# Reading a minibinder interface on AGAP010889-PA

Our starting design is a 70-residue minibinder that sets two helices and a short strand against a mostly helical surface of AGAP010889-PA, from the gambiae species complex. All structures and binding effects here come from calculation, not experiment.

Target: MNMGVTQYKPYEVVKKPVENKIIYCVNKTPYRNTEYLMTIFDLKDVFFPYISLEVCRRVLNALDINLFIGNSLQYQALQEAGRTNVDKMPMIQVTDVMTYMPQLQYMIRSSNLNQESQANKRARIS

Starting design: MKSSSSSEGNKKFKISPAMMKKIIAFEAGGNERLYARFLEVGAKEFPDGEQEWSQDELFEFFQKTAKELQ

Here is the predicted structure of the unmutated complex.
């Protein structure tokens, strides 16, 4: 942290409990703590590590969940807090994760099982 | 034994009719015939209002309905 108040960062990262996991969250609006964002990489990495990010994006799109591209200061705050490799990663409101987690879990489970079923059909011997 | 990992699959959550349509569209994967069938069967099973579902129940509904279409 710099020495002057005029150098205080407009974005802060807070570790928040989201669905019983601790998630790095950054405030959406500068200098305000009313809304928080998390990266979809953390959504995938923490809650759905067995799927690709592409599957995760497809499910989020199917639910019409808004995604945000953060600004450079938000990503810098995440990196300084120890979250690396998330630059330009789309972000999702934490409240949307909490609201839609059951549907996400189902749709991702369904997507994974359908993928296995298709592989089994192709492996079905002639 | 392989039981504890399915506790999320049995938890019930509410699904509005609008949310169910989004899930149906996802499950249909662009297949118009399957989409129409899911809507038809869903309308019969859940004609009004919000319903509570578990992941297991949703999976069984879609799998059974798709199988019956054949």
């Amino acid at each position: 942290m710099n020495m002057g108040v005029t150098q205080y960062k407009p974005y802060e990262v807070v570790k928040k409990p989201v669905e019983n996991k601790i998630i790095y969250c950054v405030n959406k609006t500068p200098y305000r703590n009313t809304e928080y964002l998390m990266t979809i990489f953390d959504l995938k990495d923490v809650f759905f590590p067995y799927i690709s990010l592409e599957v995760c994006r497809r499910v989020l799109n199917a639910l019409d969940i808004n995604l945000f591209i953060g600004n450079s200061l938000q990503y810098q705050a995440l990196q300084e807090a120890g979250r690396t490799n998330v630059d330009k990663m789309p972000m999702i409101q934490v409240t949307d994760v909490m609201t839609y987690m059951p549907q996400l879990q189902y749709m991702i489970r369904s997507s994974n099982l359908n993928q296995e079923s298709q592989a089994n059909k192709r492996a079905r011997i002639s | 034994m392989k039981s504890s990992s399915s506790s999320e699959g049995n938890k019930k959550f509410k699904i509005s009719p609008a949310m169910m349509k989004k899930i149906i569209a996802f499950e249909a994967g662009g297949n118009e015939r399957l989409y129409a069938r899911f809507l038809e069967v869903g309308a019969k099973e859940f004609p009004d209002g919000e319903q509570e579902w578990s992941q297991d129940e949703l999976f069984e509904f879609f799998q059974k309905t798709a199988k019956e279409l054949q």

The binder's helix 1 supplies M19, K22, I23, F26 and E27, its helix 3 supplies Q55, D56, L58, F59 and F62, and its strand supplies F13. Several of these gather around the target's Y106. Each variant is compared with the parent sequence, the best design so far, and every mutation is in the binder.

## 1. Positions 19 and 22

Q: What do M19→Y and K22→Y do in helix 1?

A: Predicted binding is sharply reduced. M19 lies against target L63, Y100 and Q103, while K22 touches L63 and forms a salt bridge with D64. Tyrosines add bulk and cannot supply that charge, and the variant has no reliable placement.

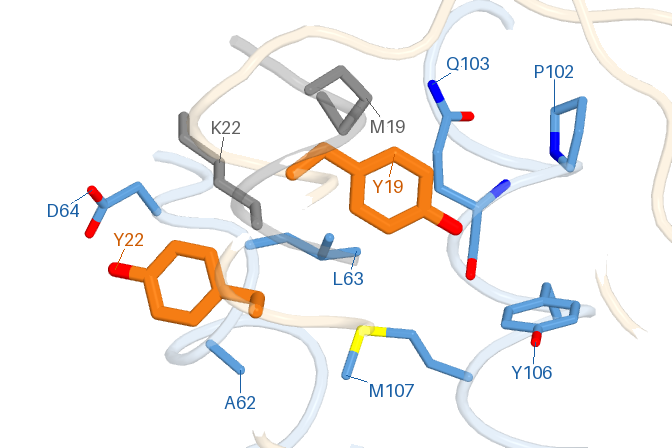
M19→Y and K22→Y near target L63, D64 and Q103, with old side chains gray, new ones orange and target residues blue. Here and below, any dashes link polar atoms that lie close in one sampled model; the text follows the consensus of the predictions, so the two can differ.

## 2. Positions 8 and 59

Q: How do E8→Y in a loop and F59→Y in helix 3 fare?

A: They give a poorer predicted binder. E8 only grazes target Q105, whereas Y8 rests on R109. Either ring at 59 meets target L113. No substantial contact disappears, so the cause is unclear.

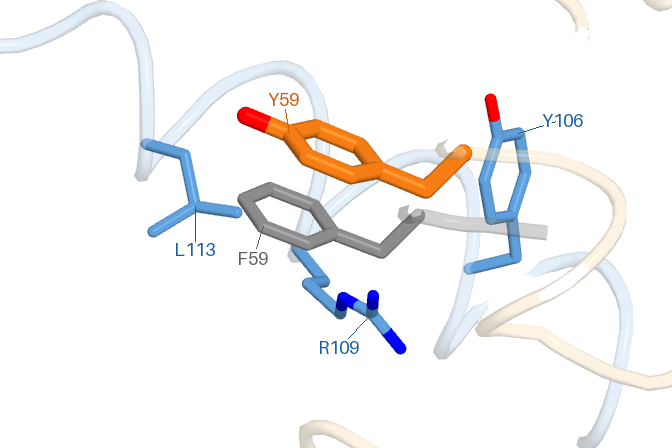
F59→Y beside target Y106, R109 and L113.

## 3. Positions 27 and 58

Q: What follows from E27→K with L58→Q?

A: The calculation strongly disfavors them. E27 hydrogen-bonds to target Y106 and S110, and binder L58 leans on Y106. Reversing a charge and making a hydrophobic neighbor polar may both disturb this site, and no dependable complex emerges.

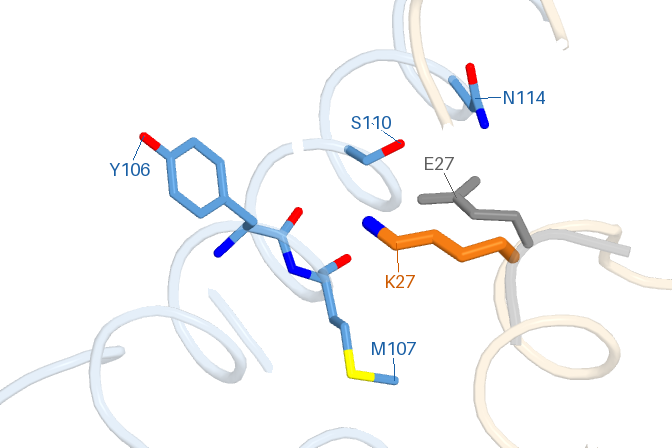
E27→K near target Y106 and S110.

## 4. Positions 55 and 58

Q: What about Q55→M and L58→A, both in helix 3?

A: These are expected to hurt badly. Q55 hydrogen-bonds to target Q105 and, like binder L58, touches Y106. Methionine lacks the amide and alanine offers less surface, which may explain why the binder's position becomes uncertain.

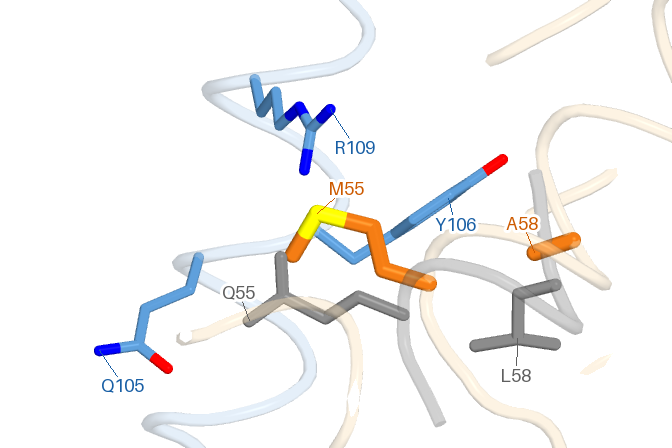
Q55→M and L58→A facing target Q105, Y106 and R109.

## 5. Positions 27 and 56

Q: Suppose we make E27→Y and D56→Q?

A: The result is a much poorer predicted binder. Two acids go: E27, which bonds to target Y106 and S110, and D56, which pairs with R109. Glutamine cannot preserve that salt bridge, and no convincing arrangement is found.

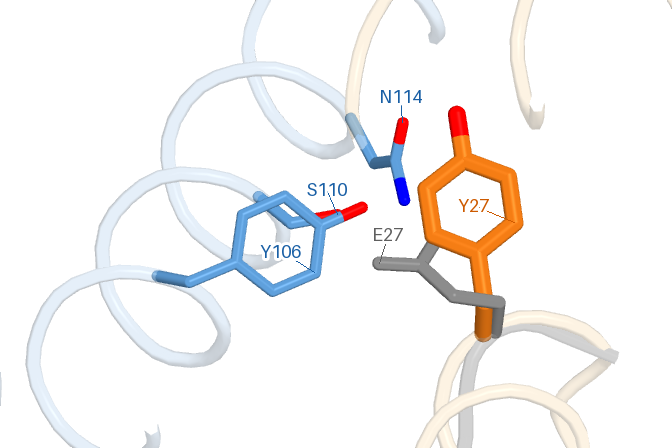
E27→Y, laid onto the earlier design's pose, near target Y106 and S110.

## 6. Positions 8 and 55

Q: Do E8→R and Q55→T help or hurt?

A: They are expected to hurt considerably. R8 finds no lasting partner. T55 touches target Y106 and R109 but loses Q105, perhaps because threonine is too short to reach it.

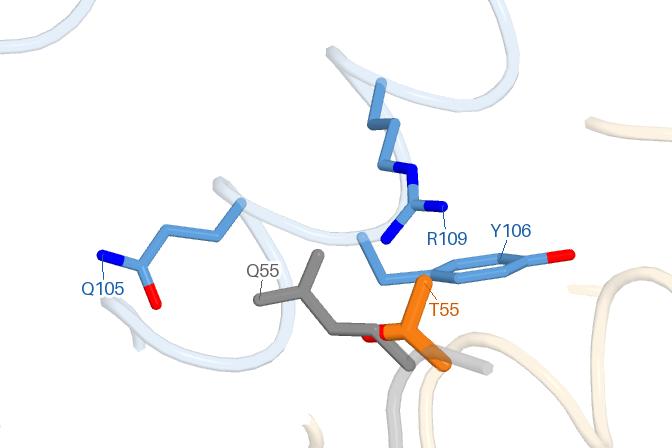
Q55→T beside target Q105, Y106 and R109.

## 7. Positions 27 and 55

Q: What happens with E27→F and Q55→Y?

A: Predicted binding is greatly reduced, and the docking is unreliable. Both original residues make hydrogen bonds at or beside target Y106. Phenylalanine's side chain cannot, and the added rings may crowd the site.

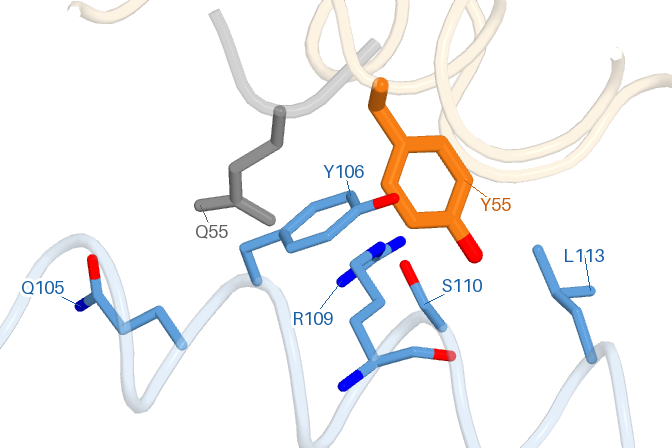
Q55→Y near target Q105, Y106 and R109.

## 8. Positions 22 and 55

Q: How is K22→A with Q55→R judged?

A: It is heavily disfavored by the calculation, with no settled binding mode. Alanine gives up the salt bridge to target D64. Arginine replaces the neutral partner of target Q105 with a positive charge, which nearby R109 might repel.

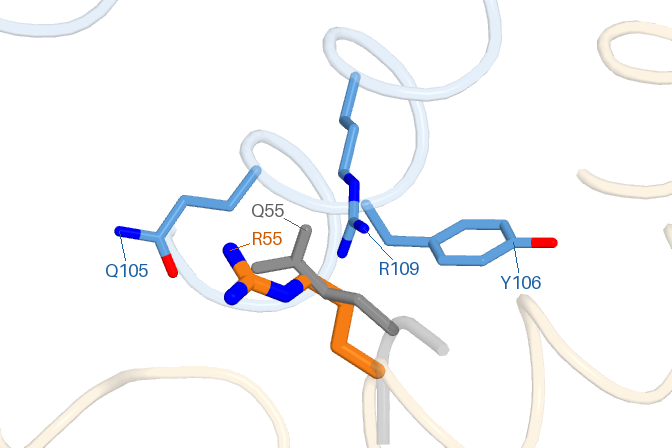
Q55→R near target Q105 and R109.

## 9. Positions 22 and 27

Q: And K22→R with E27→K?

A: Predicted binding is reduced. R22 keeps the target D64 salt bridge. K27 bonds to target S110, including its backbone, but leaves Y106. At target Q103, binder K14 gains a backbone hydrogen bond while M19 loses contact. The complex holds, suggesting that L58→Q contributed in variant 3.

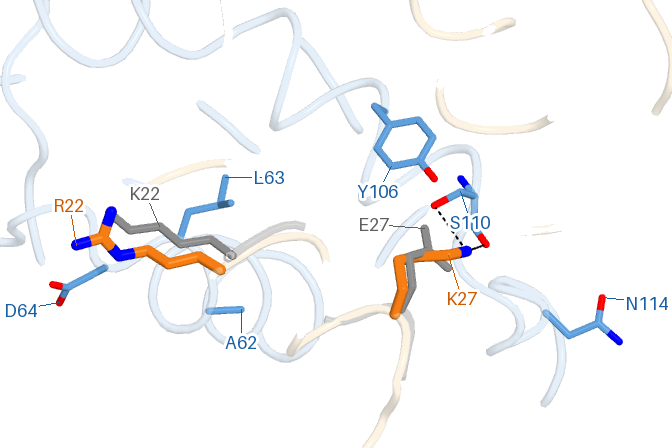
K22→R and E27→K with target D64, Y106 and S110.

## 10. Positions 8 and 58

Q: Where do E8→K and L58→M leave us?

A: With a poorer predicted binder. K8 has no stable target contact, and M58 still meets target Y106. Flexible methionine may fit less snugly than leucine, but the contacts do not settle it.

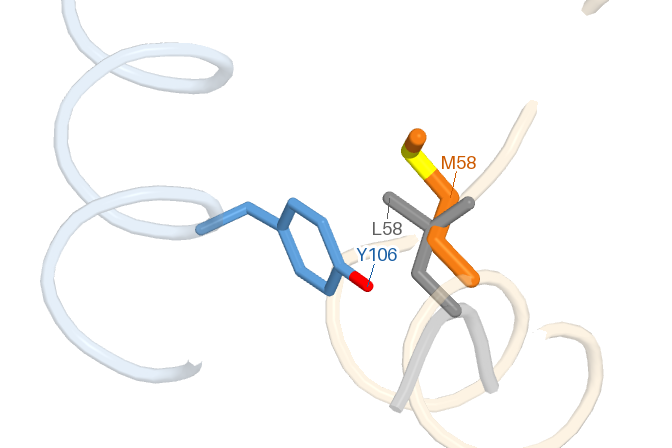
L58→M beside target Y106.

## 11. Positions 27 and 55

Q: What comes of E27→H and Q55→S?

A: They are expected to hurt severely, and the binder cannot be placed with confidence. Both remain polar, but histidine changes the geometry available to target Y106 and S110, and serine may fall short of Q105.

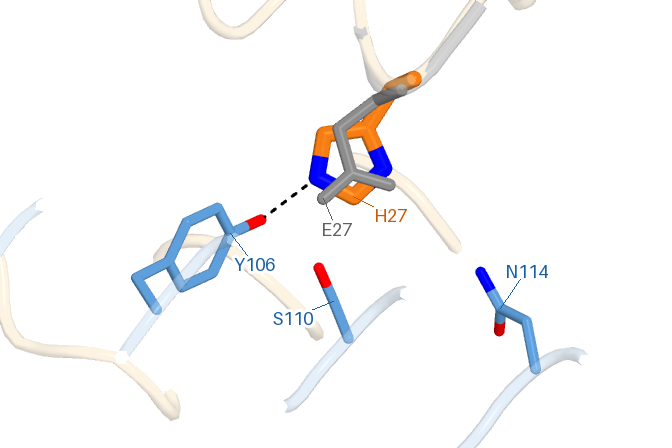
E27→H near target Y106, S110 and N114.

## 12. Positions 27 and 43

Q: What if E27→H comes with A43→K in helix 2?

A: The calculation disfavors this pair. H27 retains its bond and packing with target Y106 but loses S110, while binder I23 gains target M107. Neither residue at 43 engages the target. The milder setback suggests that Q55→S mattered in variant 11.

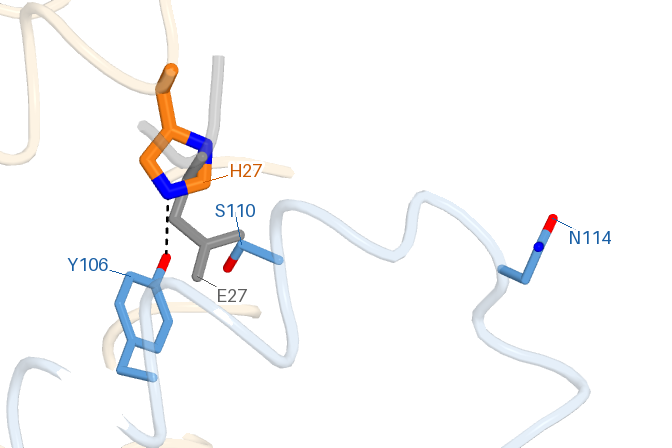
E27→H with target Y106 and S110.

## 13. Positions 22 and 59

Q: How do K22→Y and F59→M perform?

A: They make a far poorer predicted binder, with no trustworthy pose. The charge facing target D64 disappears, as does the ring against L113. Either loss could be responsible.

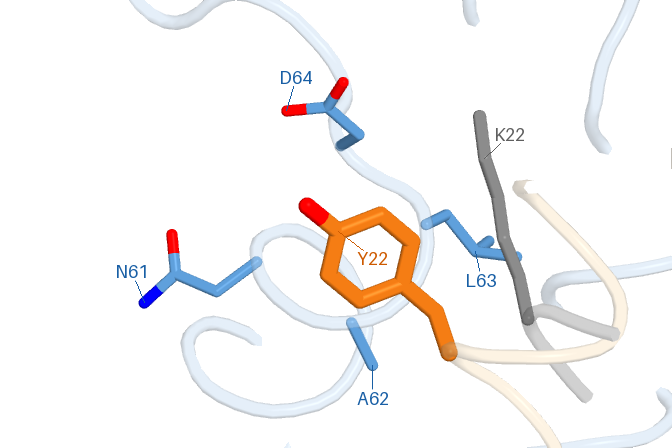
K22→Y near target L63 and D64.

## 14. Positions 9 and 13

Q: What is the effect of G9→N in the loop and F13→I in the strand?

A: Predicted binding is reduced. G9's slight brush with target R109 vanishes. F13 spans target P102 and Q103, whereas the smaller I13 reaches only P102. Binder E27 also stops packing against target Y106.

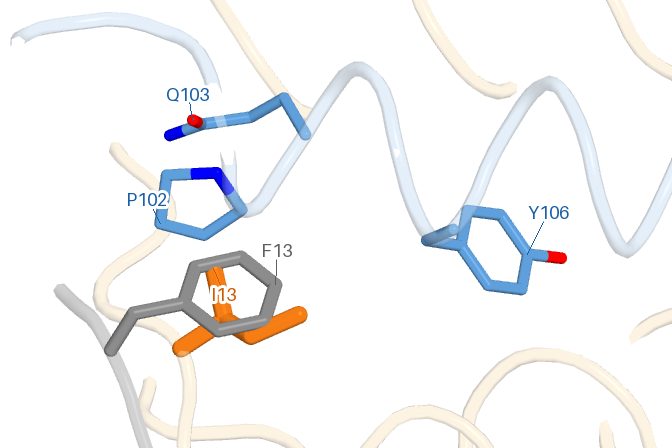
F13→I beside target P102 and Q103.

## 15. Positions 14 and 19

Q: What do we get from K14→P in the strand and M19→A in helix 1?

A: A better predicted binder, which becomes the parent sequence. K14 only skims target Q103, but P14 hydrogen-bonds to it through the backbone. A19 surrenders methionine's contacts, while binder I23 gains target M107. Proline may steady the strand, or alanine may allow closer seating; the pair cannot tell us which.

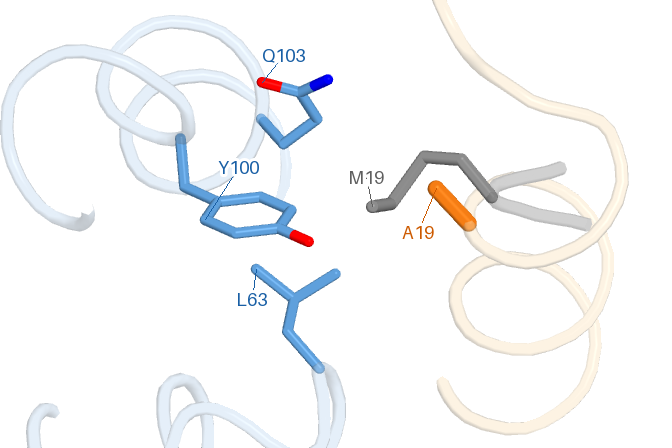
M19→A near target L63, Y100 and Q103.

## 16. Positions 9 and 27

Q: How does the new parent sequence take G9→L and E27→N?

A: Predicted binding is steeply reduced, and the placement becomes doubtful. Leucine restricts the loop near target R109. Asparagine, shorter than glutamate and uncharged, may fail to bridge target Y106 and S110.

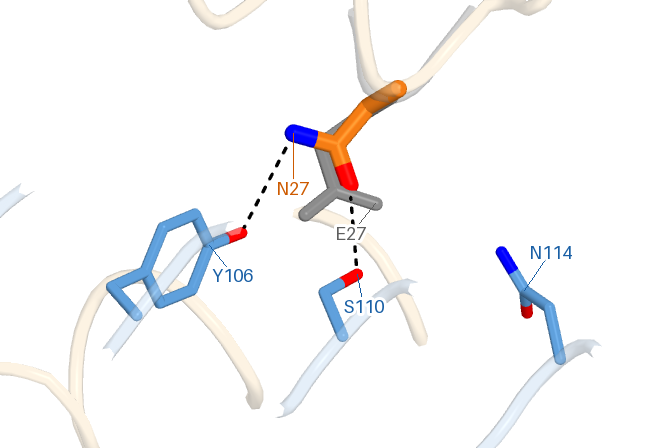
E27→N near target Y106 and S110.

## 17. Positions 2 and 19

Q: What about K2→S near the N-terminus and A19→T?

A: Predicted binding is improved, and both mutations carry into the parent sequence. Position 2 stays off the interface. Unlike alanine, T19 lightly touches target L63, Y100 and Q103. It may fill a little space there, though its contribution is not isolated.

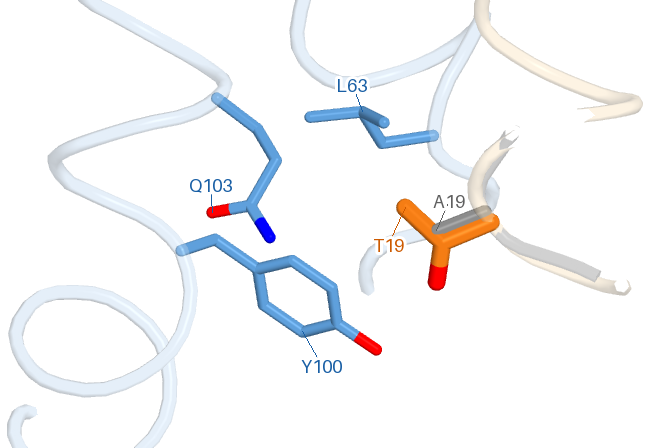
A19→T beside target L63, Y100 and Q103.

## 18. Positions 23 and 59

Q: How do I23→F and F59→Y compare with the parent sequence?

A: They are disfavored by the calculation. F23 keeps isoleucine's target partners Q103, Y106 and M107. Y59 holds target L113, adds S110 and hydrogen-bonds to N114. Binder Q63 also bonds to N114, and K22 to target L63's backbone. However, P14 loses its bond to target Q103, F26 leaves target A62, and E27 stops packing on Y106. The added bulk may shift the whole fit.

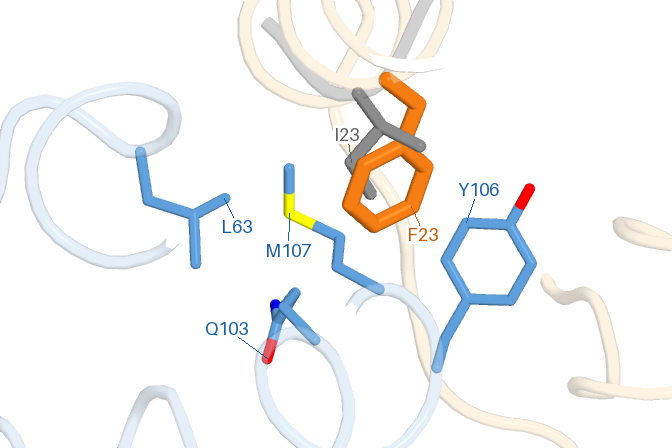
I23→F among target Q103, Y106 and M107.

## 19. Positions 26 and 62

Q: What results from F26→M in helix 1 and F62→Y in helix 3?

A: They are expected to hurt greatly, leaving no well-defined complex. F26 covers target V59, A62 and M107, and binder F62 abuts target Y106. Losing one ring or adding a hydroxyl to the other could spoil this hydrophobic packing.

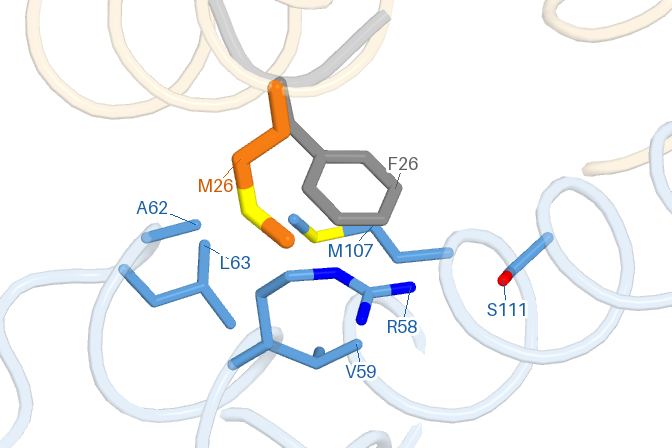
F26→M, laid onto the earlier design's pose, near target V59, A62 and M107.

## What the target asks of a binder

Variant 17 is best overall, carrying K2→S, K14→P and M19→T. It is a much better predicted binder than the start, with a confidently modelled interface.

Final design: MSSSSSSEGNKKFPISPATMKKIIAFEAGGNERLYARFLEVGAKEFPDGEQEWSQDELFEFFQKTAKELQ

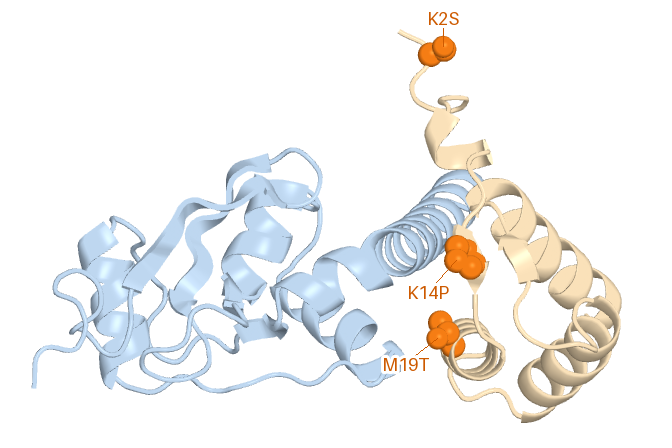
The final complex, with the target pale blue, the binder pale orange and side chains that differ from the start as orange spheres.

The predictions favor hydrophobic cover for target Y106 from binder I23, L58 and F62, alongside aromatic rings at binder 13 (on target P102 and Q103), 26 (on V59, A62 and M107) and 59 (on L113). Around these, they favor a positive residue at 22 for target D64, an acid at 56 for R109, and glutamate at 27 to bond both Y106 and S110. Glutamine remains preferred at 55, although the final model shows it packing against target Q105 and Y106 without its original hydrogen bond.

The predicted gains come with proline at 14 and a small side chain at 19. Since mutations came in pairs, individual preferences remain inferences. The calculations argue against removing the salt bridges, replacing E27 or Q55, trimming L58 or making it polar, and adding aromatic bulk at the interface, even where it brings new contacts.